Mutational analysis of a minibinder against an HsdR N-terminal domain protein

The target is the type I restriction enzyme HsdR N-terminal domain-containing protein from a Flavobacteriia bacterium.

Target sequence: MFHKLSFPATELKLQKKEAKIQVFCLIRKKWLNLTPEEWVRQHVIAYLIRSQQIPASRIAVEKSFHYHDRKKRWDIVSYDGHGQPEILVECKAPEVPVTEETLHQISAYQHVVKARKLILTNGIDCLSFDGIRWHRGIESI

Starting minibinder sequence: QFSLTDEIIIAVQYSDEFRGEFENLMKKLEELLKGDPGDPEVQRQIRKVRAQMWEAEYQAIMKLLDQ

Modelled complex:
Amino acid sequence: MFHKLSFPATELKLQKKEAKIQVFCLIRKKWLNLTPEEWVRQHVIAYLIRSQQIPASRIAVEKSFHYHDRKKRWDIVSYDGHGQPEILVECKAPEVPVTEETLHQISAYQHVVKARKLILTNGIDCLSFDGIRWHRGIESI
Amino acid sequence: QFSLTDEIIIAVQYSDEFRGEFENLMKKLEELLKGDPGDPEVQRQIRKVRAQMWEAEYQAIMKLLDQ
Repeated sequence: MFHKLSFPATELKLQKKEAKIQVFCLIRKKWLNLTPEEWVRQHVIAYLIRSQQIPASRIAVEKSFHYHDRKKRWDIVSYDGHGQPEILVECKAPEVPVTEETLHQISAYQHVVKARKLILTNGIDCLSFDGIRWHRGIESI
Repeated sequence: QFSLTDEIIIAVQYSDEFRGEFENLMKKLEELLKGDPGDPEVQRQIRKVRAQMWEAEYQAIMKLLDQ
């Protein structure tokens, strides 16, 4: 199996600029240089919008939260209809392994942020934590 | 600017121009995945092959954008 993400195929806007490929982000409303991690991030955003039917207006990218003396930035945050964080996502490039140990390290933030779900993905593997159990696969989102 | 789907990009990767490179990288990756997942050298080689696959995909997309 070659380099194919586990997320549904999606249409992405691409352009060439200054000998680089750029991808358009619907959330940030700008062109970004295409990297392996940005490729994953854009597929996750599309999945949240199209498959989970979350409006783009309820999605933030590169959002930080405070926890005591620490600050945690999440790649993607979705909000519920009351303005509360619901889904928090950490994205990695496809070549970076996704492990339960990494998810355990970030799960410490769940009870402070009160999100329904934490997600760690490299676009091939997906781990989620719902506050009680760990789940594997994109269907757990 | 162009709108591309993963399916179109995959089709270019398996075109006559790029297919040999992608098939060679896929065979190498498949063999490495049979190795010991706890071996740091096996994991390093897997990451290297995945990075090479990304670079090949990037060049295929660049070709599409150049038309």

All structures and effects on binding described here are computed, and should be read as plausible predictions rather than measurements.

The first step, M53E/L65R, is strongly disfavored by the calculation. In the starting design, binder Leu65 rests against target Leu14, Gln15, Lys16 and Ile21, while binder Met53 only grazes target His3. The variant cannot be placed reliably on the target. Arginine plausibly suits a partly hydrophobic site beside a lysine poorly, although either mutation could be responsible. The starting design remains the parent, the best design so far and the basis for the next step.

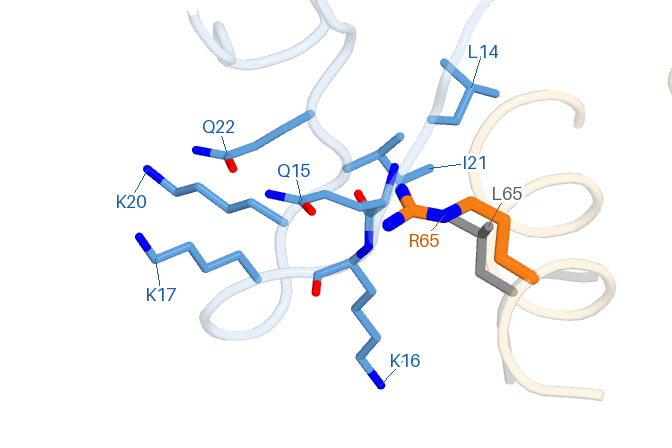
L65R laid onto the parent's pose near target Leu14, Gln15, Lys16 and Ile21, with the old side chain gray, the new one orange and target residues blue. Dashes in these pictures mark polar contacts in a single prediction; only those that persist from model to model count as bonds in the text.

A51I/M53L scores above the parent and replaces it. Both mutations lie in the binder's third helix. Ile51 reaches target Glu95, where alanine had no stable partner, and Leu53 trades a marginal contact with target His3 for packing against target Phe2. Binder Arg47 and Arg50 also gain contacts with target Pro97 and Ile124, respectively. Added nonpolar packing probably underlies the gain.

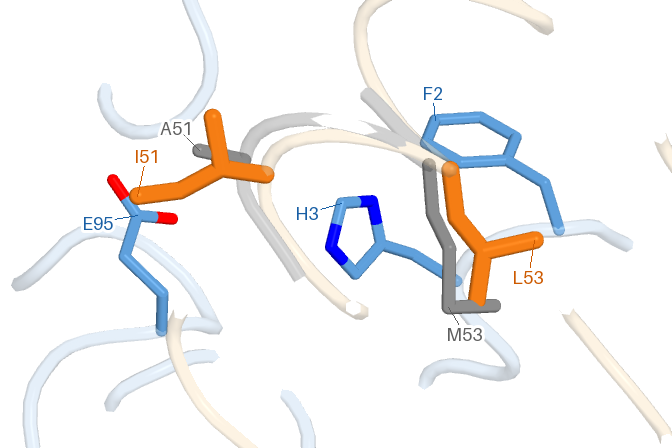
A51I and M53L with target Phe2, His3 and Glu95.

For S3H/A56V the predicted effect is positive, and both mutations are carried forward. On the binder's strand, Ser3 lay against target Glu11, whereas histidine contacts target Leu14 and forms a backbone hydrogen bond with target Leu12. Binder position 56 has no lasting target contact before or after. Altered strand pairing may help, but an indirect contribution from Val56 cannot be excluded.

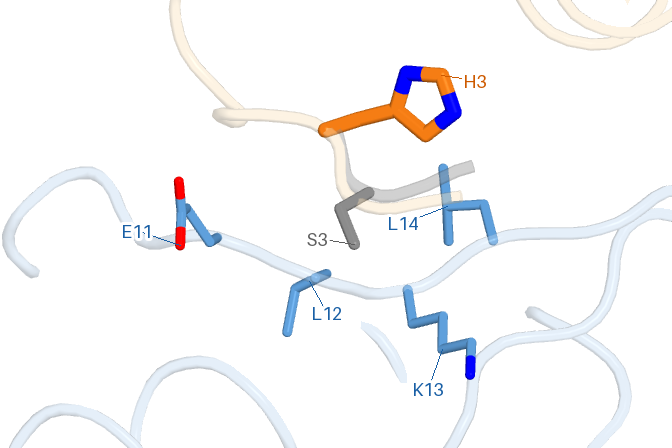
S3H with target Glu11, Leu12, Lys13 and Leu14.

R47L/Y58L scores far below the parent, and no reliable binding mode emerges. In the parent, binder Arg47 lies against target Glu95, and binder Tyr58 both packs against target Ile21 and hydrogen bonds to its backbone. Leucine has neither the ring nor the hydroxyl for this double role, which makes the loss of tyrosine a likely, though unisolated, cause.

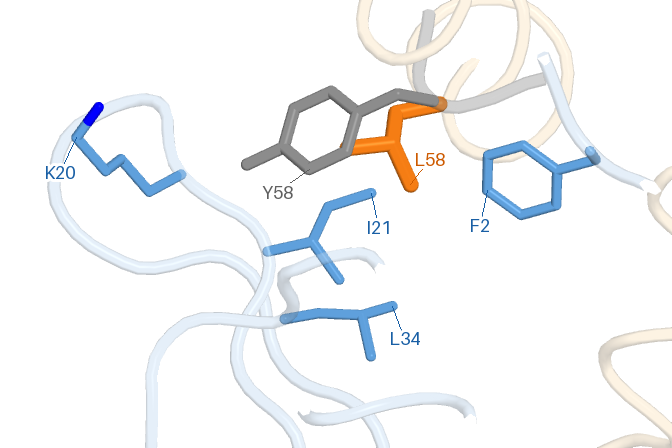
Y58L with target Phe2, Lys20, Ile21 and Leu34.

D6N/E57L scores about level with the parent, which is retained. Binder Asn6 keeps the aspartate's contact with target Ala9. Binder Leu57 gives up the glutamate's hydrogen bond and packing with target His3 and meets target Trp39 instead, so a hydrophobic contact may compensate for a polar one.

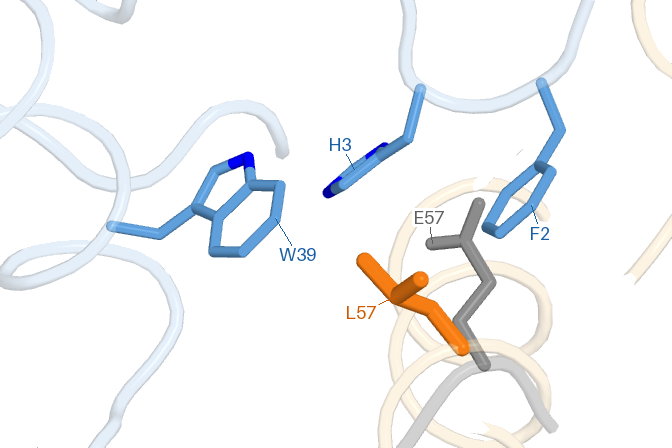
E57L with target Phe2, His3 and Trp39.

The calculation disfavors E57D/D66L. Shorter than glutamate by one methylene, binder Asp57 scarcely reaches target His3 and loses the hydrogen bond. Binder Leu66 still touches target Lys16 but cannot form the aspartate's salt bridge. These polar losses apparently outweigh a new contact between binder Gln1 and target Trp31.

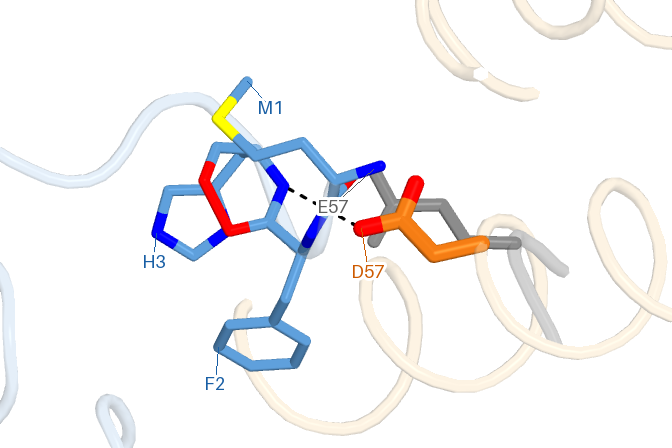
E57D with target Met1, Phe2 and His3.

With R47H/L53G, the predicted effect is negative. Binder His47 preserves the contact with target Glu95. Leu53 has no persistent target contact in this parent, and glycine only brushes target Phe2 and His3, while other binder residues gain contacts. The contacts therefore do not explain the result; glycine may instead destabilize the third helix.

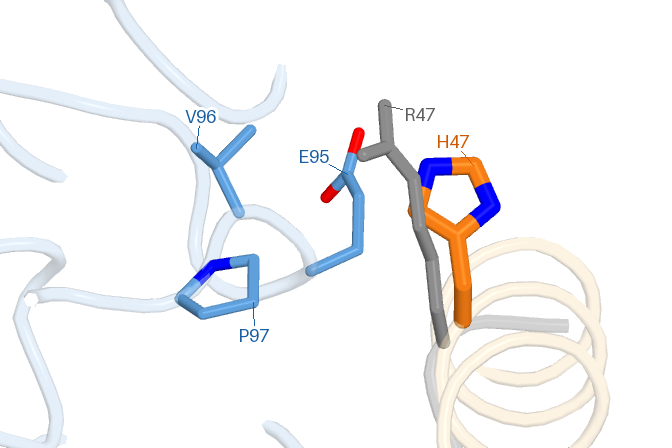
R47H with target Glu95, Val96 and Pro97.

L4V/L53K/E57D is heavily disfavored. Binder residue 4 moves from target Ala9 and Thr10 to pack against Leu14 and pair with the backbone of Leu12, which is not obviously harmful. Binder Asp57, however, again loses the hydrogen bond to target His3, and binder Lys53 brings a charge near target Phe2 and His3 with little contact. The two helix mutations seem the likelier cause.

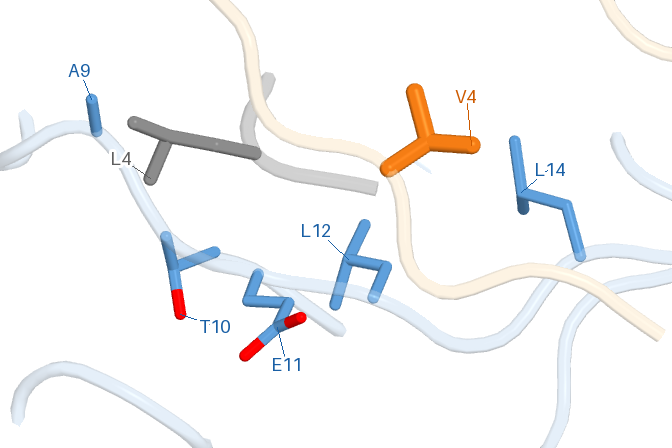
L4V with target Ala9, Thr10, Leu12 and Leu14.

F2M/T5S/M62D is favored by the calculation and becomes the parent. Binder Phe2 lay against target Lys13, whereas Met2 forms a backbone hydrogen bond with target Leu14. Ser5 largely lets go of the target, losing the threonine's hydrogen bonds to Thr10 and His43 and its packing on Leu12, Trp39 and His43. In the third helix, Asp62 exchanges the methionine's contacts with target Lys20 and Ile21 for a salt bridge to Lys16. The strand pairing and charge complementarity may together outweigh the losses, but no single mutation can be credited.

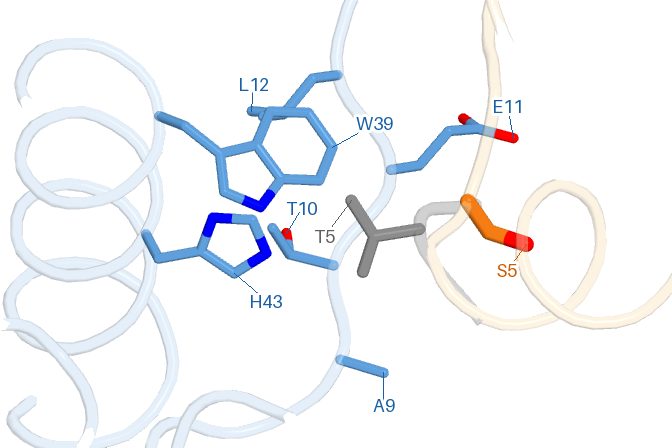
T5S with target Thr10, Glu11, Leu12, Trp39 and His43.

The predicted effect of M26E/R47K is roughly neutral, so the parent stands. In the binder's second helix, Glu26 keeps the methionine's contact with target His3 but not with target Met1. Binder Lys47 lies against target Glu95 as arginine did, consistent with an exchange between long, positive side chains.

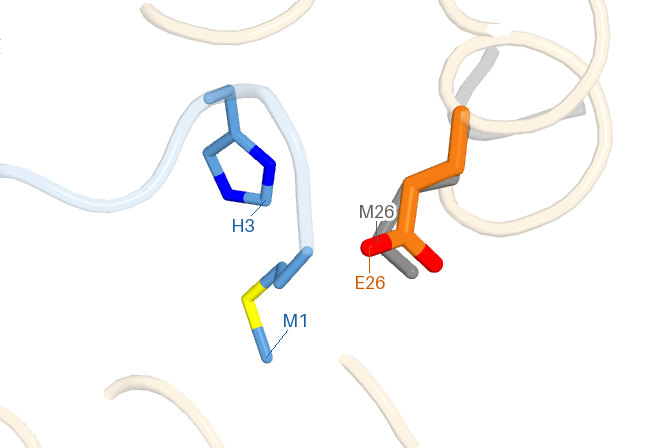
M26E with target Met1 and His3.

I51H/Y58D has a large negative predicted effect. The variant finds no dependable pose, leaving the parent's contacts from Ile51 to target Glu95 and from Tyr58 to target Ile21 unaccounted for. Both replacements of Tyr58 share this result despite different accompanying mutations, which strengthens the inference that the tyrosine anchors the helix.

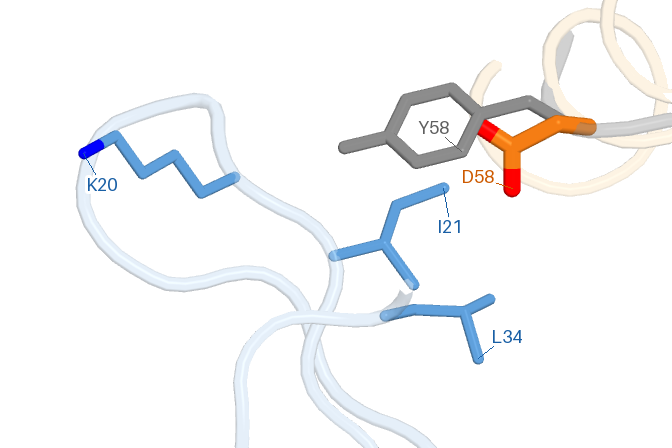
Y58D laid onto the parent's pose, with target Lys20, Ile21 and Leu34.

R47H/I51Y is neither favored nor disfavored and is not adopted. Both new binder side chains maintain contact with target Glu95, and Tyr51 also reaches target Pro36, while binder His3 loses target Glu11. Position 51 seems to have room for a ring. The tolerance of His47 here also points toward glycine as the liability in R47H/L53G.

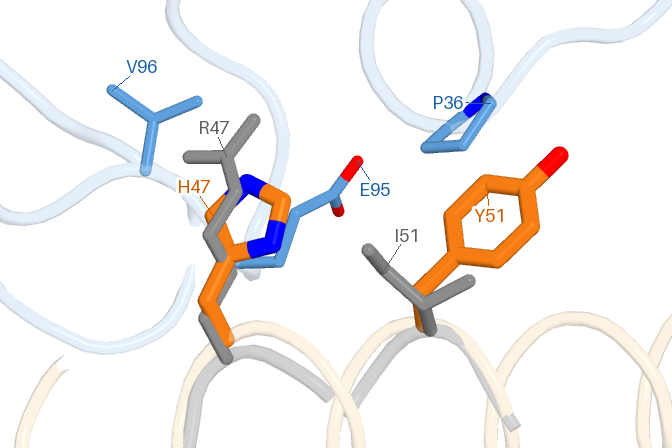
R47H and I51Y with target Pro36, Glu95 and Val96.

L4K/I51M scores far below the parent. Binder Met51 retains the contact with target Glu95, but Lys4 loses both the leucine's backbone hydrogen bond to target Leu12 and its packing against target Leu14. The binder shifts, and its Gln1 and Met2 lose their target contacts as well. A charge at this nonpolar position probably disrupts the pairing of the whole strand.

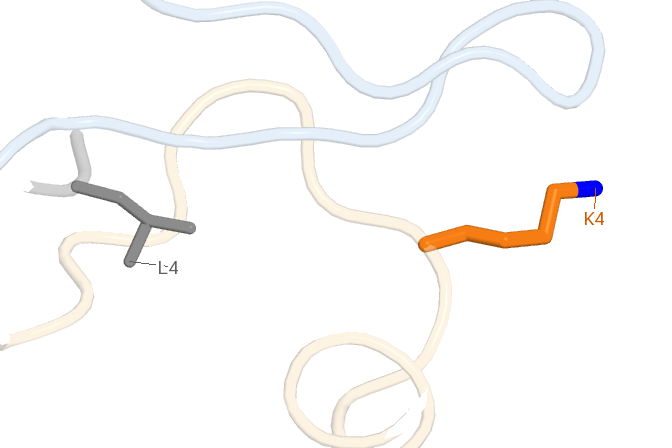
L4K with the old binder laid onto the new pose and no target residue near enough to be drawn.

The calculation strongly disfavors Y14F/R50F. Binder Tyr14 only skims target Met1, so little direct contact is lost there. Binder Arg50 hydrogen bonds to the backbone of target Phe2 and lies against target Glu95 and Ile124. Its replacement touches target Phe2 and Glu95, but a phenyl ring cannot donate that bond. This loss may account for the decline, along with contacts lost by binder Gln1, His3 and Asp6.

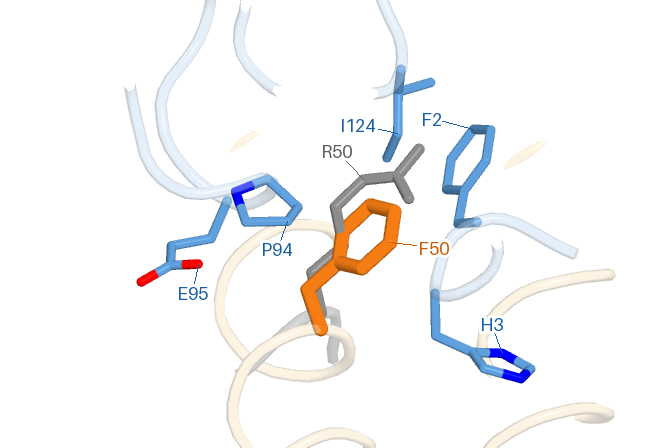
R50F with target Phe2, Glu95 and Ile124.

For Q1H/W54F, the predicted effect is strongly negative. Binder His1 stays against target Trp31 and exchanges contact with Lys13 for a hydrogen bond to Gln15. Binder Trp54 spans target Leu34, Thr35, Pro36 and Trp39; the smaller phenylalanine picks up Met1 but loses Leu34 and Trp39. The hydrogen bond from binder Arg50 and the contact of binder Ile61 with target Trp39 also disappear, suggesting that the full indole helps seat the helix.

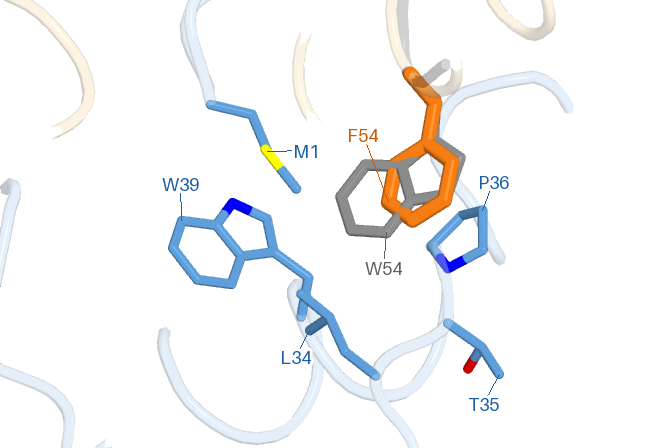
W54F with target Met1, Leu34, Thr35, Pro36 and Trp39.

R47E/L53E/I61V is sharply disfavored. Binder Glu47 puts an acid in place of arginine beside target Glu95, Glu53 loses most of the leucine's contact with target His3, and Val61 keeps target Ile21 but leaves Trp39 for Met1 and Phe2. The binder moves, and its backbone bonds to target Leu12 and Leu14 break. New hydrogen bonds elsewhere apparently do not compensate, and the effects of added charge and reduced bulk cannot be separated.

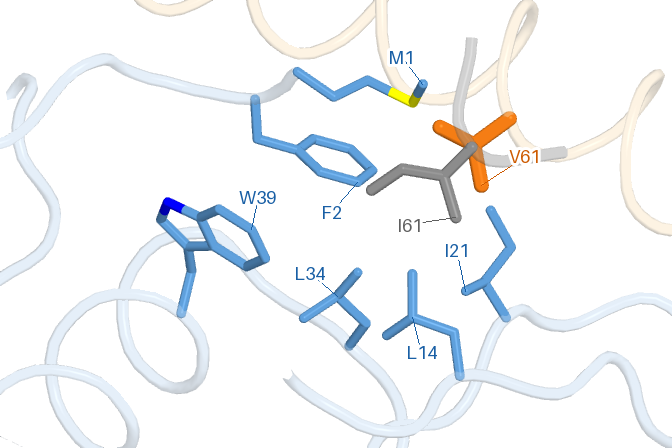
I61V with target Met1, Phe2, Ile21 and Trp39.

D6K/I51K/D66Q scores far below the parent. Binder Asp6, in the first helix, hydrogen bonds to target His43 and the backbone of Thr10, whereas lysine makes only a glancing contact with Thr10. Binder Gln66 forfeits the salt bridge to target Lys16. Binder Lys51 still touches target Glu95 but forms no salt bridge, so it seems to offer little in return for the two aspartates.

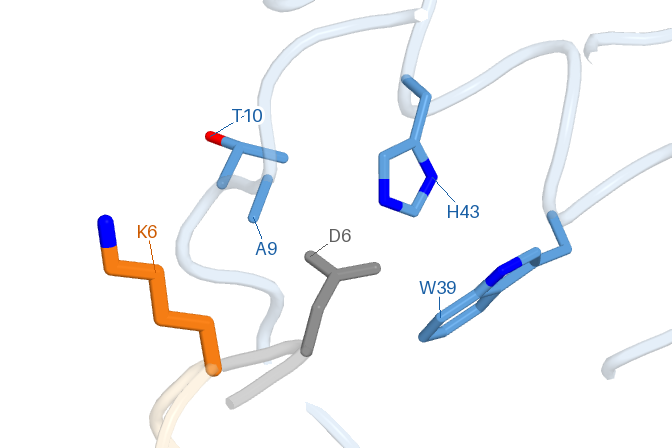
D6K with target Ala9, Thr10, Trp39 and His43.

M2I/I51E is strongly disfavored by the calculation. Binder Ile2 keeps the backbone bond to target Leu14, although the neighboring Gln1 trades its packing on target Lys13 and Trp31 for a backbone bond to Leu14. Binder Glu51 sits against target Glu95 as isoleucine did, but now brings like charges together. Repulsion is the simplest interpretation.

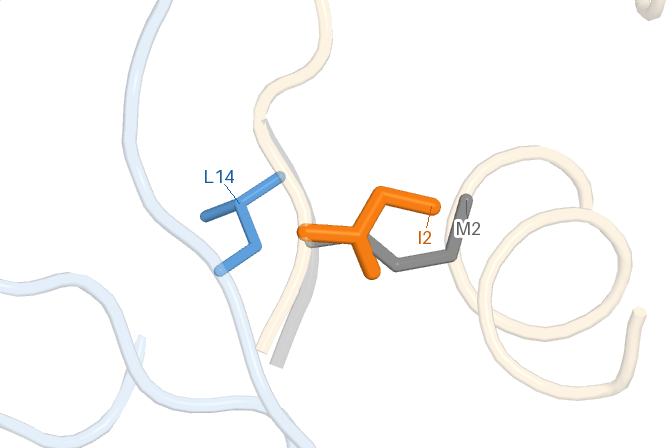
M2I with target Leu14.

D6Q/M26E/R47K scores about the same as the parent and is not carried forward. Binder Gln6 leaves target Ala9, Thr10 and His43 to contact Lys4 and hydrogen bond to the backbone of Leu5. Binder Glu26 and Lys47 behave as before. Target Trp39 loses packing from binder Glu57 and Ile61 but gains a hydrogen bond from Glu57, so gains and losses may roughly cancel.

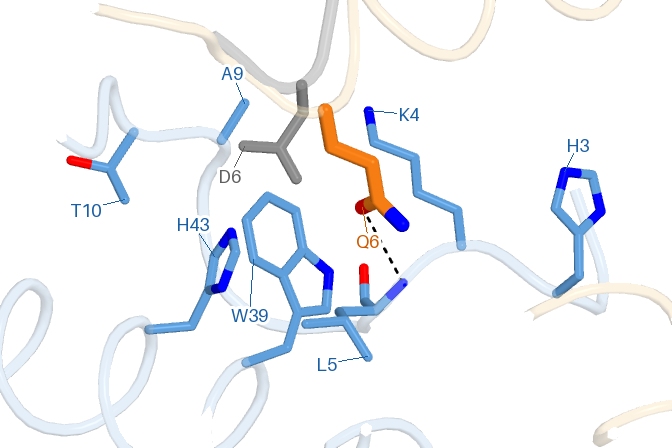
D6Q with target Lys4, Leu5, Ala9, Thr10 and His43.

The best design overall combines A51I/M53L, S3H/A56V and F2M/T5S/M62D. It scores far above the starting design, and its interface is predicted with confidence.

Final sequence: QMHLSDEIIIAVQYSDEFRGEFENLMKKLEELLKGDPGDPEVQRQIRKVRIQLWEVEYQAIDKLLDQ

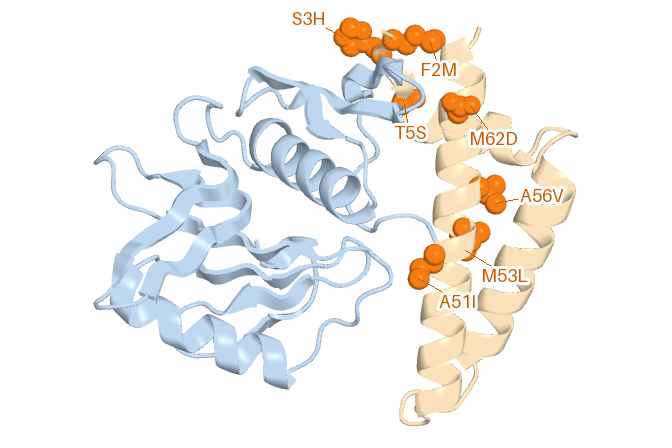
The whole final complex, with the target pale blue, the binder pale orange and side chains that differ from the start as orange spheres.

The predictions favor a binder that pairs a short strand with the backbone of target Leu12 and Leu14 and lays a helix across the adjoining surface. Because mutations always came in groups, preferences at single positions remain inferences. On the strand, they point to a nonpolar residue such as leucine at position 4. On the third helix, they point to Trp54 to cover target Leu34, Thr35, Pro36 and Trp39, Tyr58 to pack against and hydrogen bond with target Ile21, and Arg50 to reach the backbone of target Phe2. Hydrophobic side chains at binder positions 51, 53, 61 and 65 complete the packing.

Around this core, the predictions favor acidic binder residues at 62 and 66 facing target Lys16, and aspartate or a neutral amide at 6. Position 57 accepts glutamate or leucine, and position 47 accepts arginine, lysine or histidine. The disfavored designs suggest avoiding smaller side chains at 54 and 58, charges at 4, 53 and 65, acids beside target Glu95, lysine at 6, aspartate at 57 and glycine within the third helix.